# Nanobody edits against a bacterial DUF2007 domain-containing protein

Target, the DUF2007 domain-containing protein: MAFSLFRVKYVPVYTAFDVNRAWIVQEKLLCNGIKASIEVESCTQADLCASKASYSVCVPGNKANKAKELLDK

Starting nanobody (the binder), numbered sequentially along the chain: EVQLVESGGGLVQAGGSLRLSCAASGFTLEGASTYWYRQAPGKEREWVAAIQPGLPGRYADSVKGRFTISRDNSKNTVYLQMNSLKPEDTAVYYCNVNRRDEDSYVDDYWGQGTQVTVSS

The predicted pose of the binder on its target:
């Protein structure tokens, strides 16, 4: 049985408008043992924005400092 | 109740192929992110592949070009097609599924693993 009683909030540690940049960051974190996901935010007001999605690489909140340190290297 | 069941492991000669399955019950995989990890004896668990909604599969450098992750929504199952297998691929392979809610909380589920053994 796969079950978790504790839910973890994921927080962004990197945001880009280019999914390839987000993938590189996500892969770096994953290869270094830090779970990372990409969250997509779409702009729905076409007249007021570039109609670009943003891509945030998110990690568990308790790993955010470690993730940011790894990404600064 | 959420369950993840991996299957498809076994013994295979180097150069061979296997397809692993991760079948989910209790929730829908379509909106979730699925990861494959593996762990060889005496080593730490390492990430292998990931598939997220609306994004192409991503792979660790050690398996890129040899492994393909895919999802069949009608069967609520994620697959890992492993080609050109090497003895270094010998490990227990784990399916991991993350589902995010509207508040950015993530449910994190793991299967029990399936053994892959690649003989030289």
């Amino acid at each position: 049985m796969a079950f978790s009683l504790f839910r973890v909030k994921y927080v962004p540690v990197y945001t880009a408008f280019d999914v390839n940049r987000a993938w590189i960051v996500q892969e770096k974190l994953l290869c270094n043992g830090i779970k990372a996901s990409i969250e997509v935010e779409s702009c729905t007001q076409a007249d007021l924005c570039a109609s670009k999605a943003s891509y945030s690489v998110c990690v568990p909140g308790n790993k955010a400092n470690k993730a940011k340190e790894l990404l600064d290297k | 109740e959420v369950q993840l069941v991996e299957s498809g492991g076994g013994l295979v000669q180097a150069g061979g192929s296997l397809r692993l399955s991760c079948a989910a019950s209790g929730f829908t995989l379509e909106g979730a992110s699925t990861y494959w990890y593996r762990q060889a004896p005496g080593k730490e668990r390492e990430w292998v592949a990931a598939i997220q909604p609306g994004l192409p599969g991503r792979y660790a450098d050690s398996v890129k070009g040899r492994f393909t992750i895919s999802r069949d929504n009608s069967k609520n199952t994620v697959y890992l097609q492993m080609n050109s297998l090497k003895p270094e691929d010998t490990a227990v392979y784990y399916c991991n599924v993350n589902r995010r809610d509207e508040d950015s909380y993530v449910d994190d589920y793991w299967g029990q693993g399936t053994q892959v053994t690649v003989s030289s």

All structures and binding outcomes here come from computational predictions of the interface, not from measurements.

## Round 1: D107S

Changing D to S at position 107, in the binder's CDR3, left predicted binding essentially unchanged. D107 had formed a salt bridge with target R7, whereas serine rested against target L5. The charge pair appeared dispensable, and the starting design remained the baseline.

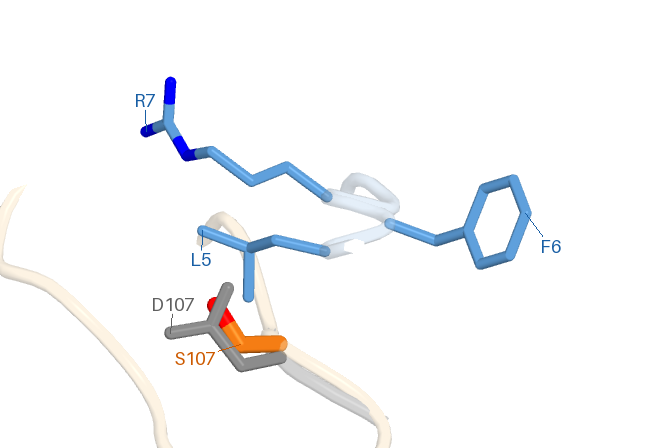
D107S near target L5, F6 and R7, with the old side chain gray, the new one orange and target residues blue. In every panel, a dashed line is a polar contact in that particular model; a bond that most other predictions lack is treated as absent in the text.

## Round 2: D107E

D to E at position 107 performed on a par with the baseline in silico. The longer acid also left target R7 for L5. Binder D108 gained a backbone hydrogen bond to target F6, while binder S104 lost its packing against target K9. The edit was not kept.

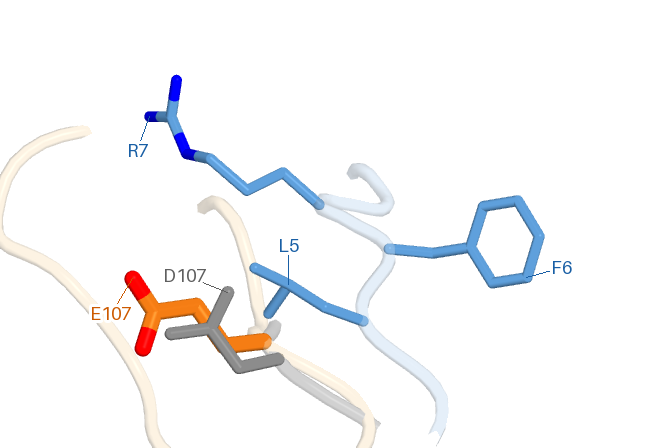
D107E beside target L5, F6 and R7.

## Round 3: R58N

With R to N at position 58, in CDR2, predicted affinity increased. Arginine had lain against the target's helical W23 and E27, forming a salt bridge with the latter. Asparagine gave up that bridge, stayed against W23, and hydrogen-bonded to the W23 backbone and to Q26. Elsewhere, binder L55, N98 and D107 gained contacts with target V19, Y10 and R7, respectively.

A short amide, able to both donate and accept hydrogen bonds, probably fitted this helix more closely than a long cation. This design became the baseline.

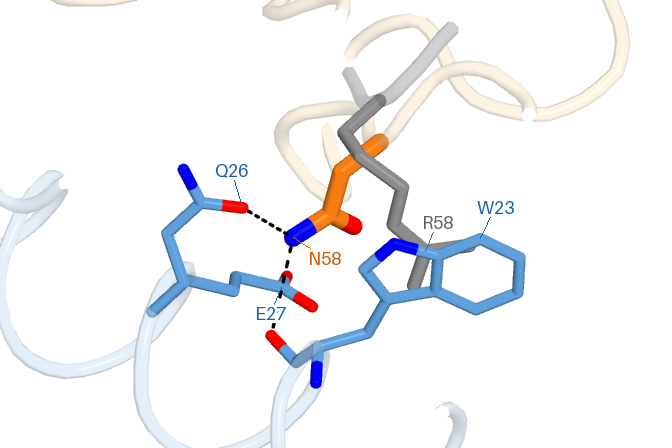
R58N with target W23, Q26 and E27.

## Round 4: Q52F and R100S

Q to F at position 52, combined with R to S at position 100, reduced predicted binding sharply. In CDR2, Q52 had touched target S37 and hydrogen-bonded to the backbone of I38. In CDR3, R100 had made a hydrogen bond to target S37 and a salt bridge to E39. The variant could not be placed reliably on the target, and this round could not separate the two effects. Both edits were discarded.

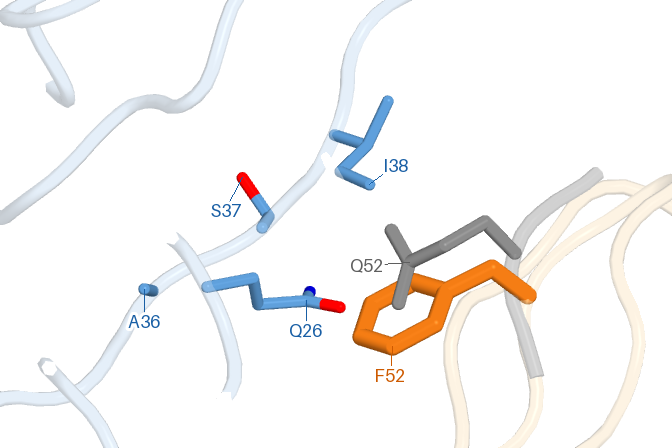
Q52F, with target Q26, A36, S37 and I38.

## Round 5: R100F

R to F at position 100 made little difference to predicted affinity. The polar links to target S37 and E39 gave way to ring packing against Y10 and S37. Arginine was thus not essential, although the new packing may have offset its loss. The baseline kept R100.

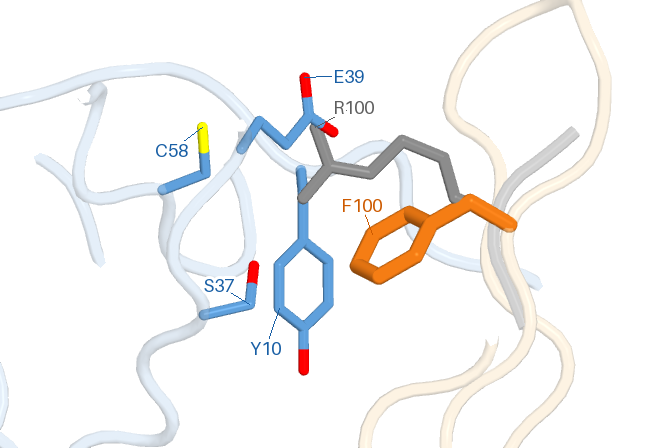
R100F among target Y10, S37, E39 and C58.

## Round 6: Y35E and Q52G

The pair Y to E at position 35 and Q to G at position 52 came out far behind in the prediction. In CDR1, Y35 had packed against target L30 and K35 and hydrogen-bonded to the A36 backbone, close to where binder Q52 held the I38 backbone. No dependable bound arrangement emerged. Losing an aromatic surface and a neighboring polar anchor together plausibly explained this, but neither edit was tested alone and neither was retained.

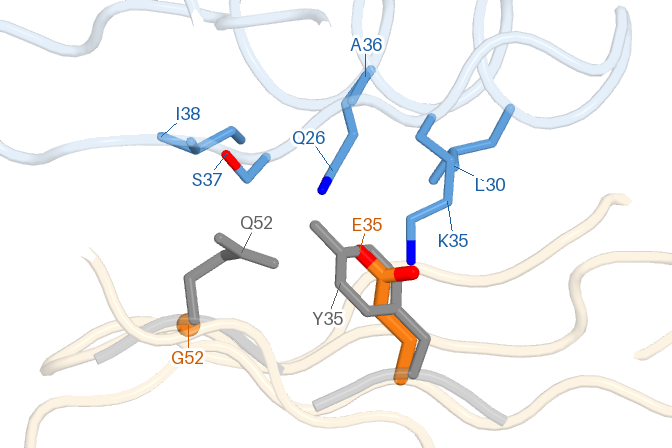
Y35E and Q52G with target Q26, L30, K35, A36, S37 and I38.

## Round 7: L55E

Predicted affinity decreased steeply with L to E at position 55. This CDR2 leucine had sat against a hydrophobic patch formed by target V19, I38 and V40. Glutamate only grazed target V19 and Y55, and binder P56 lost contact with target W23. A carboxylate is costly to strip of water and was probably repaid little by this nonpolar surface. Leucine stayed.

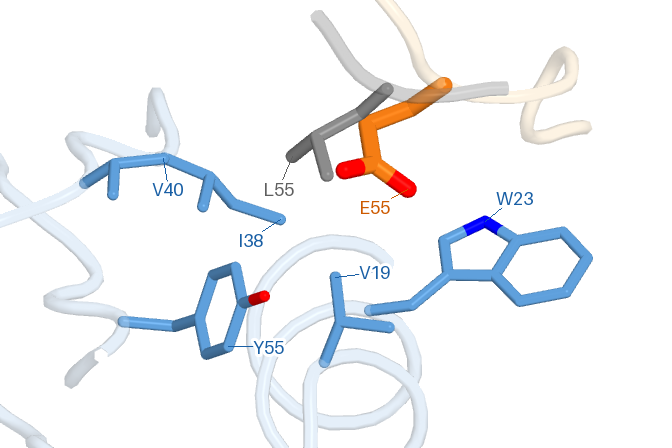
L55E near target V19, W23, I38, V40 and Y55.

## Round 8: N96W

N to W at position 96, at the base of CDR3, underperformed badly in silico. Asparagine had hydrogen-bonded to target K35, which tryptophan merely packed against. Binder Y35 and Y37 both lost their contact with that lysine, and binder N58 lost its bond to the target W23 backbone. The indole seemed to disrupt the setting around K35, and the edit was rejected.

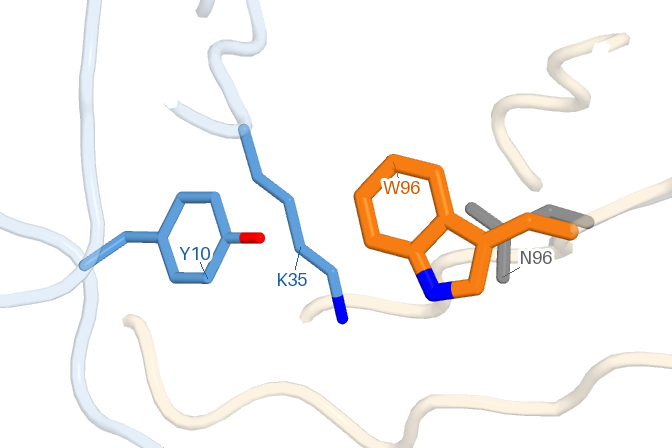
N96W beside target Y10 and K35.

## Round 9: N96Y

For N to Y at position 96, predicted binding was greatly reduced. Despite its hydroxyl, tyrosine replaced the hydrogen bond to target K35 with packing alone. Binder Y35 and Y37 again lost the lysine, and binder D107 no longer packed against target R7. The shared pattern suggested that a compact polar residue was needed to hold K35 against the two tyrosines. N96 was retained.

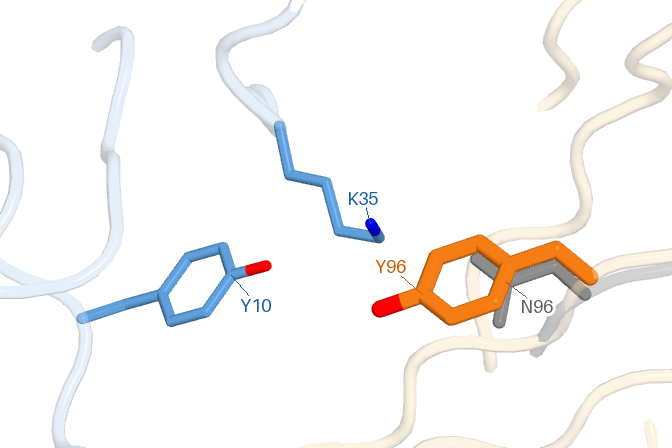
N96Y beside target Y10 and K35.

## Round 10: N58S

N to S at position 58 fell well behind the baseline in the prediction. Serine lost the bonds to target Q26 and the W23 backbone, along with the W23 packing, and only brushed Q26 and E27. Binder D107 also lost its packing against target R7. Being small and polar was apparently insufficient without the reach of the amide, and the baseline stood.

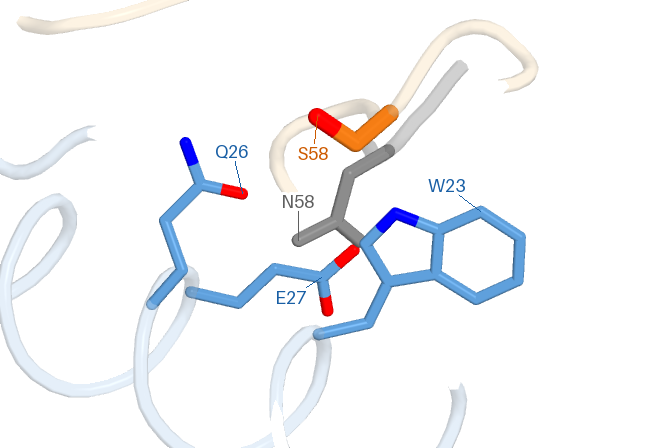
R58N's successor edit, N58S, with target W23, Q26 and E27.

## Round 11: Q52E

Q to E at position 52 outperformed the baseline in silico. Glutamate preserved the contact with target S37 and the bond to the I38 backbone, while adding packing against I38 and a hydrogen bond to Q26. Binder D107 packing against target R7 was lost. Similar in shape to glutamine but a stronger hydrogen-bond acceptor, glutamate may have linked the target's helix and strand more firmly. The edit entered the baseline.

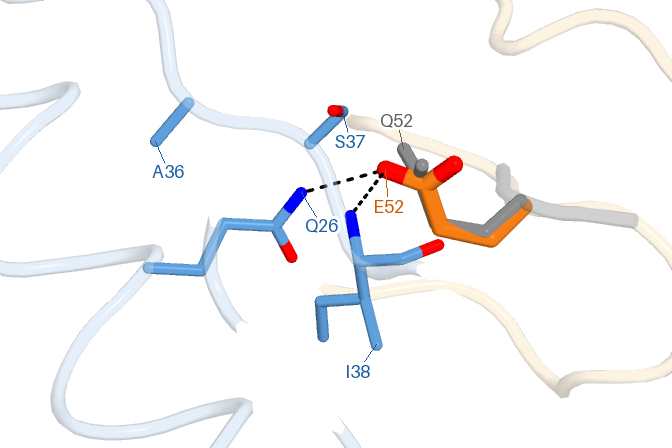
Q52E among target Q26, A36, S37 and I38.

## Round 12: E52F

E to F at position 52 caused a large decrease in predicted affinity. The ring still touched target Q26, S37 and I38 but could not hydrogen-bond to them. Binder L55 gained contact with target Y55, and binder W47 lost target C31. Filling the space evidently did not substitute for satisfying its polar groups, which may also have contributed in round 4. E52 stayed.

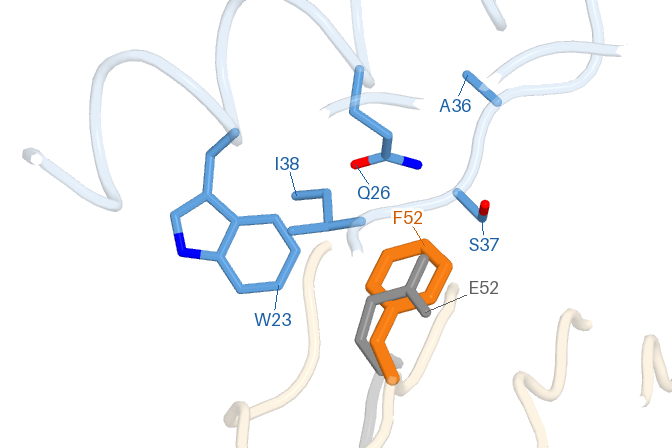
E52F with target W23, Q26, A36, S37 and I38.

## Round 13: L55F and Y59F

Together, L to F at position 55 and Y to F at position 59 reduced predicted binding. F55 kept target V19 and V40 and reached W23 and Y55, but lost I38. Binder residue 59, also in CDR2, had only marginal contact with target E27 in either form. The flat ring may have fitted the patch less well than leucine, though an effect of the missing hydroxyl at 59 could not be excluded. Neither edit was kept.

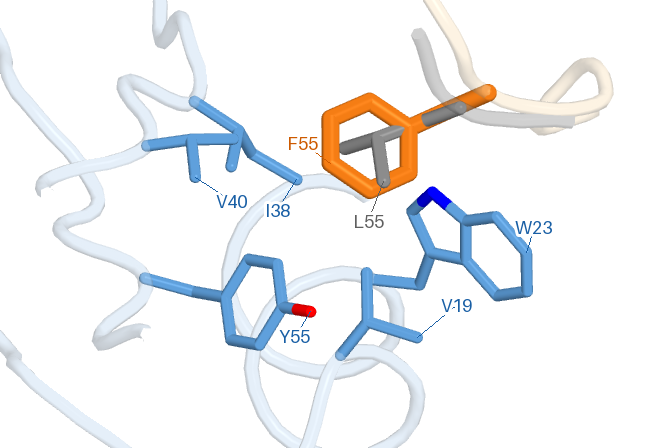
L55F among target V19, W23, I38, V40 and Y55.

## Round 14: V106Q

After V to Q at position 106, predicted affinity held roughly level. This CDR3 residue kept its backbone-to-backbone hydrogen bond with target V8 and its packing against Y10. Glutamine added a bond to target S37 without evident benefit, perhaps because the main chain mattered more here. Valine remained in the baseline.

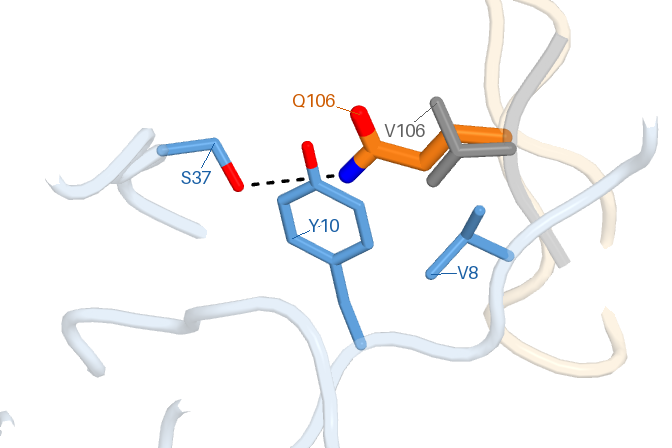
V106Q beside target V8, Y10 and S37.

## Round 15: P56S and R99D

P to S at position 56, with R to D at position 99, came out ahead in the prediction. In CDR2, serine packed against target W23 as proline had. In CDR3, residue 99 made no persistent target contact before or after, and binder Y105 lost packing against target V8. The contacts did not explain the gain, and neither edit could be credited individually. Both passed into the baseline.

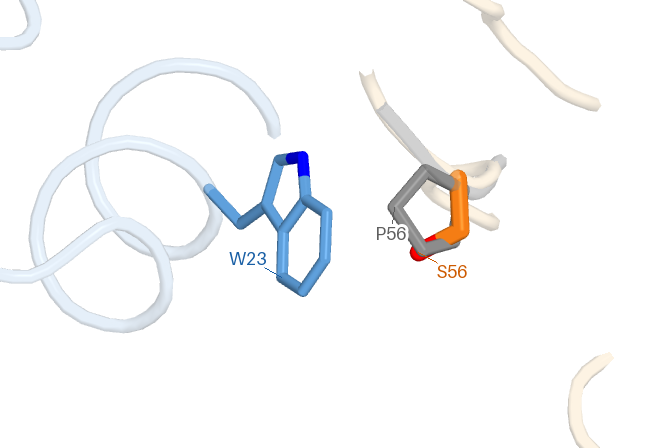
P56S next to target W23.

## Round 16: S104G

Predicted binding was about the same with S to G at position 104. The backbone hydrogen bond from this CDR3 residue to target Y10 disappeared, leaving faint contact with K9 and Y10. That bond appeared to contribute little by itself. The edit was not adopted.

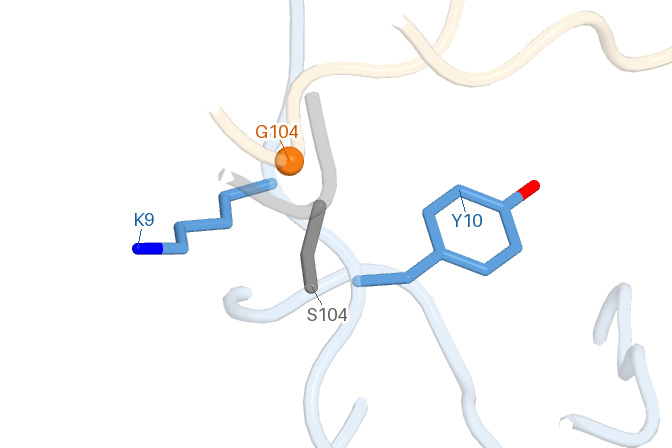
S104G near target K9 and Y10.

## Round 17: N58G

N to G at position 58 strongly underperformed in silico. Without a side chain, the residue lost its hold on target W23 and Q26 and made no lasting contact. As with serine, this suggested that the gain in round 3 came from the amide's own interactions and not simply from removing arginine. N58 was kept.

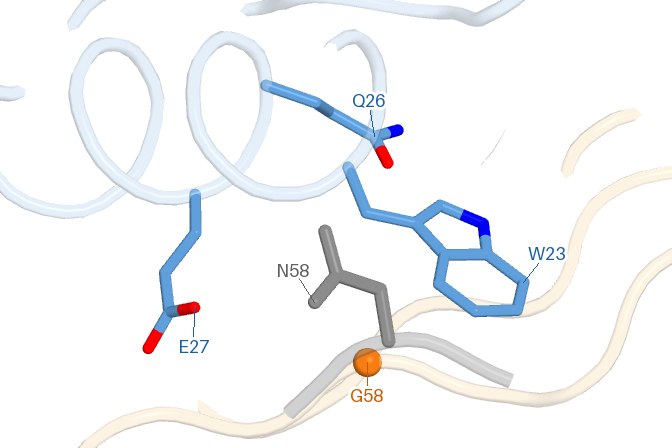
N58G with target W23, Q26 and E27.

## Round 18: N96L

With N to L at position 96, predicted affinity decreased. Leucine made no hydrogen bond to target K35 and scarcely reached it, and binder Y35 and Y37 once more lost the lysine. Because leucine is close to asparagine in size, polarity itself seemed to matter, with bulk perhaps explaining the larger penalties for the aromatics. The baseline did not change.

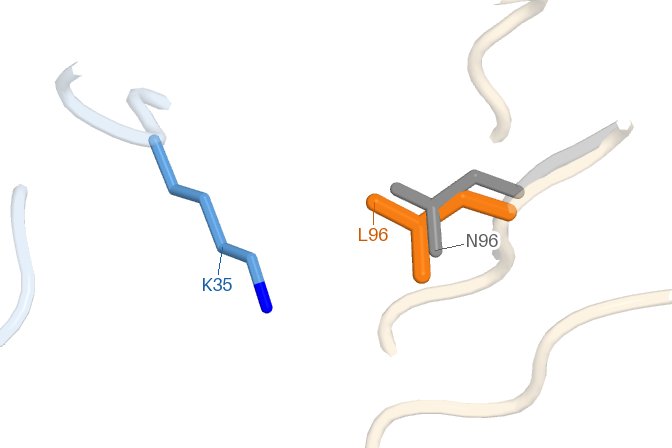
N96L beside target K35.

## Round 19: D108N

D to N at position 108 neither improved nor reduced predicted binding appreciably. The CDR3 salt bridge to target K35 faded to a glancing contact. The lysine therefore seemed to depend less on this charge than on binder N96, and the edit was not carried forward.

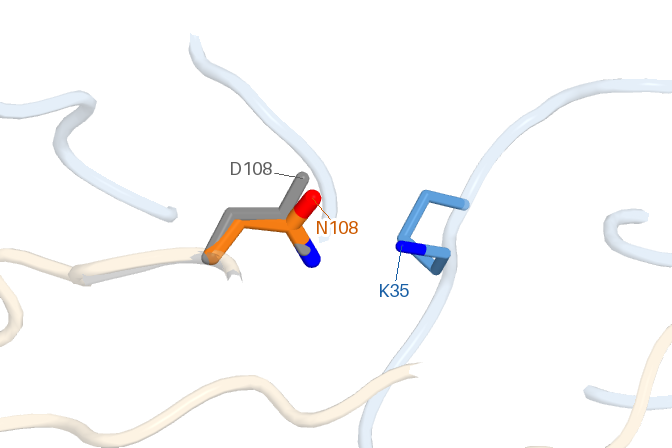
D108N beside target K35.

## Final design

The best design was the baseline from round 15, carrying Q to E at position 52, P to S at 56, R to N at 58 and R to D at 99. Its interface was modelled with confidence, and it came out far ahead of the starting nanobody in the prediction.

Final sequence: EVQLVESGGGLVQAGGSLRLSCAASGFTLEGASTYWYRQAPGKEREWVAAIEPGLSGNYADSVKGRFTISRDNSKNTVYLQMNSLKPEDTAVYYCNVNDRDEDSYVDDYWGQGTQVTVSS

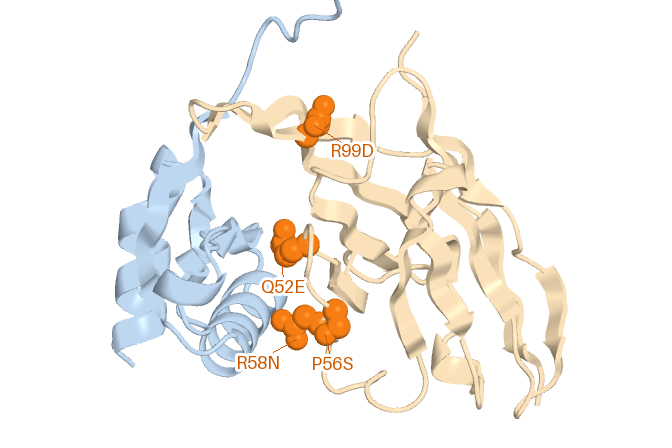
The final complex, with the target pale blue, the binder pale orange and side chains that differ from the start as orange spheres.

## What the predictions favor

The predictions favored precisely placed polar groups at three binder positions: asparagine at 58 for target W23 and Q26, glutamate at 52 for Q26 and the I38 backbone, and asparagine at 96 for K35. They also favored leucine at 55 against the hydrophobic V19, I38 and V40. Binder Y35, Y37 and W47 supplied aromatic packing across target E27, L30, C31 and K35, though none was edited alone. Serine at 56 and aspartate at 99 were supported only as a pair.

Binder positions 100, 104, 106, 107 and 108 tolerated the single edits tried, including the loss of individual salt bridges. The changes to avoid, according to the predictions, were phenylalanine at 52, an acid at 55, shortening N58 to serine or glycine, and aromatic or hydrophobic residues at 96.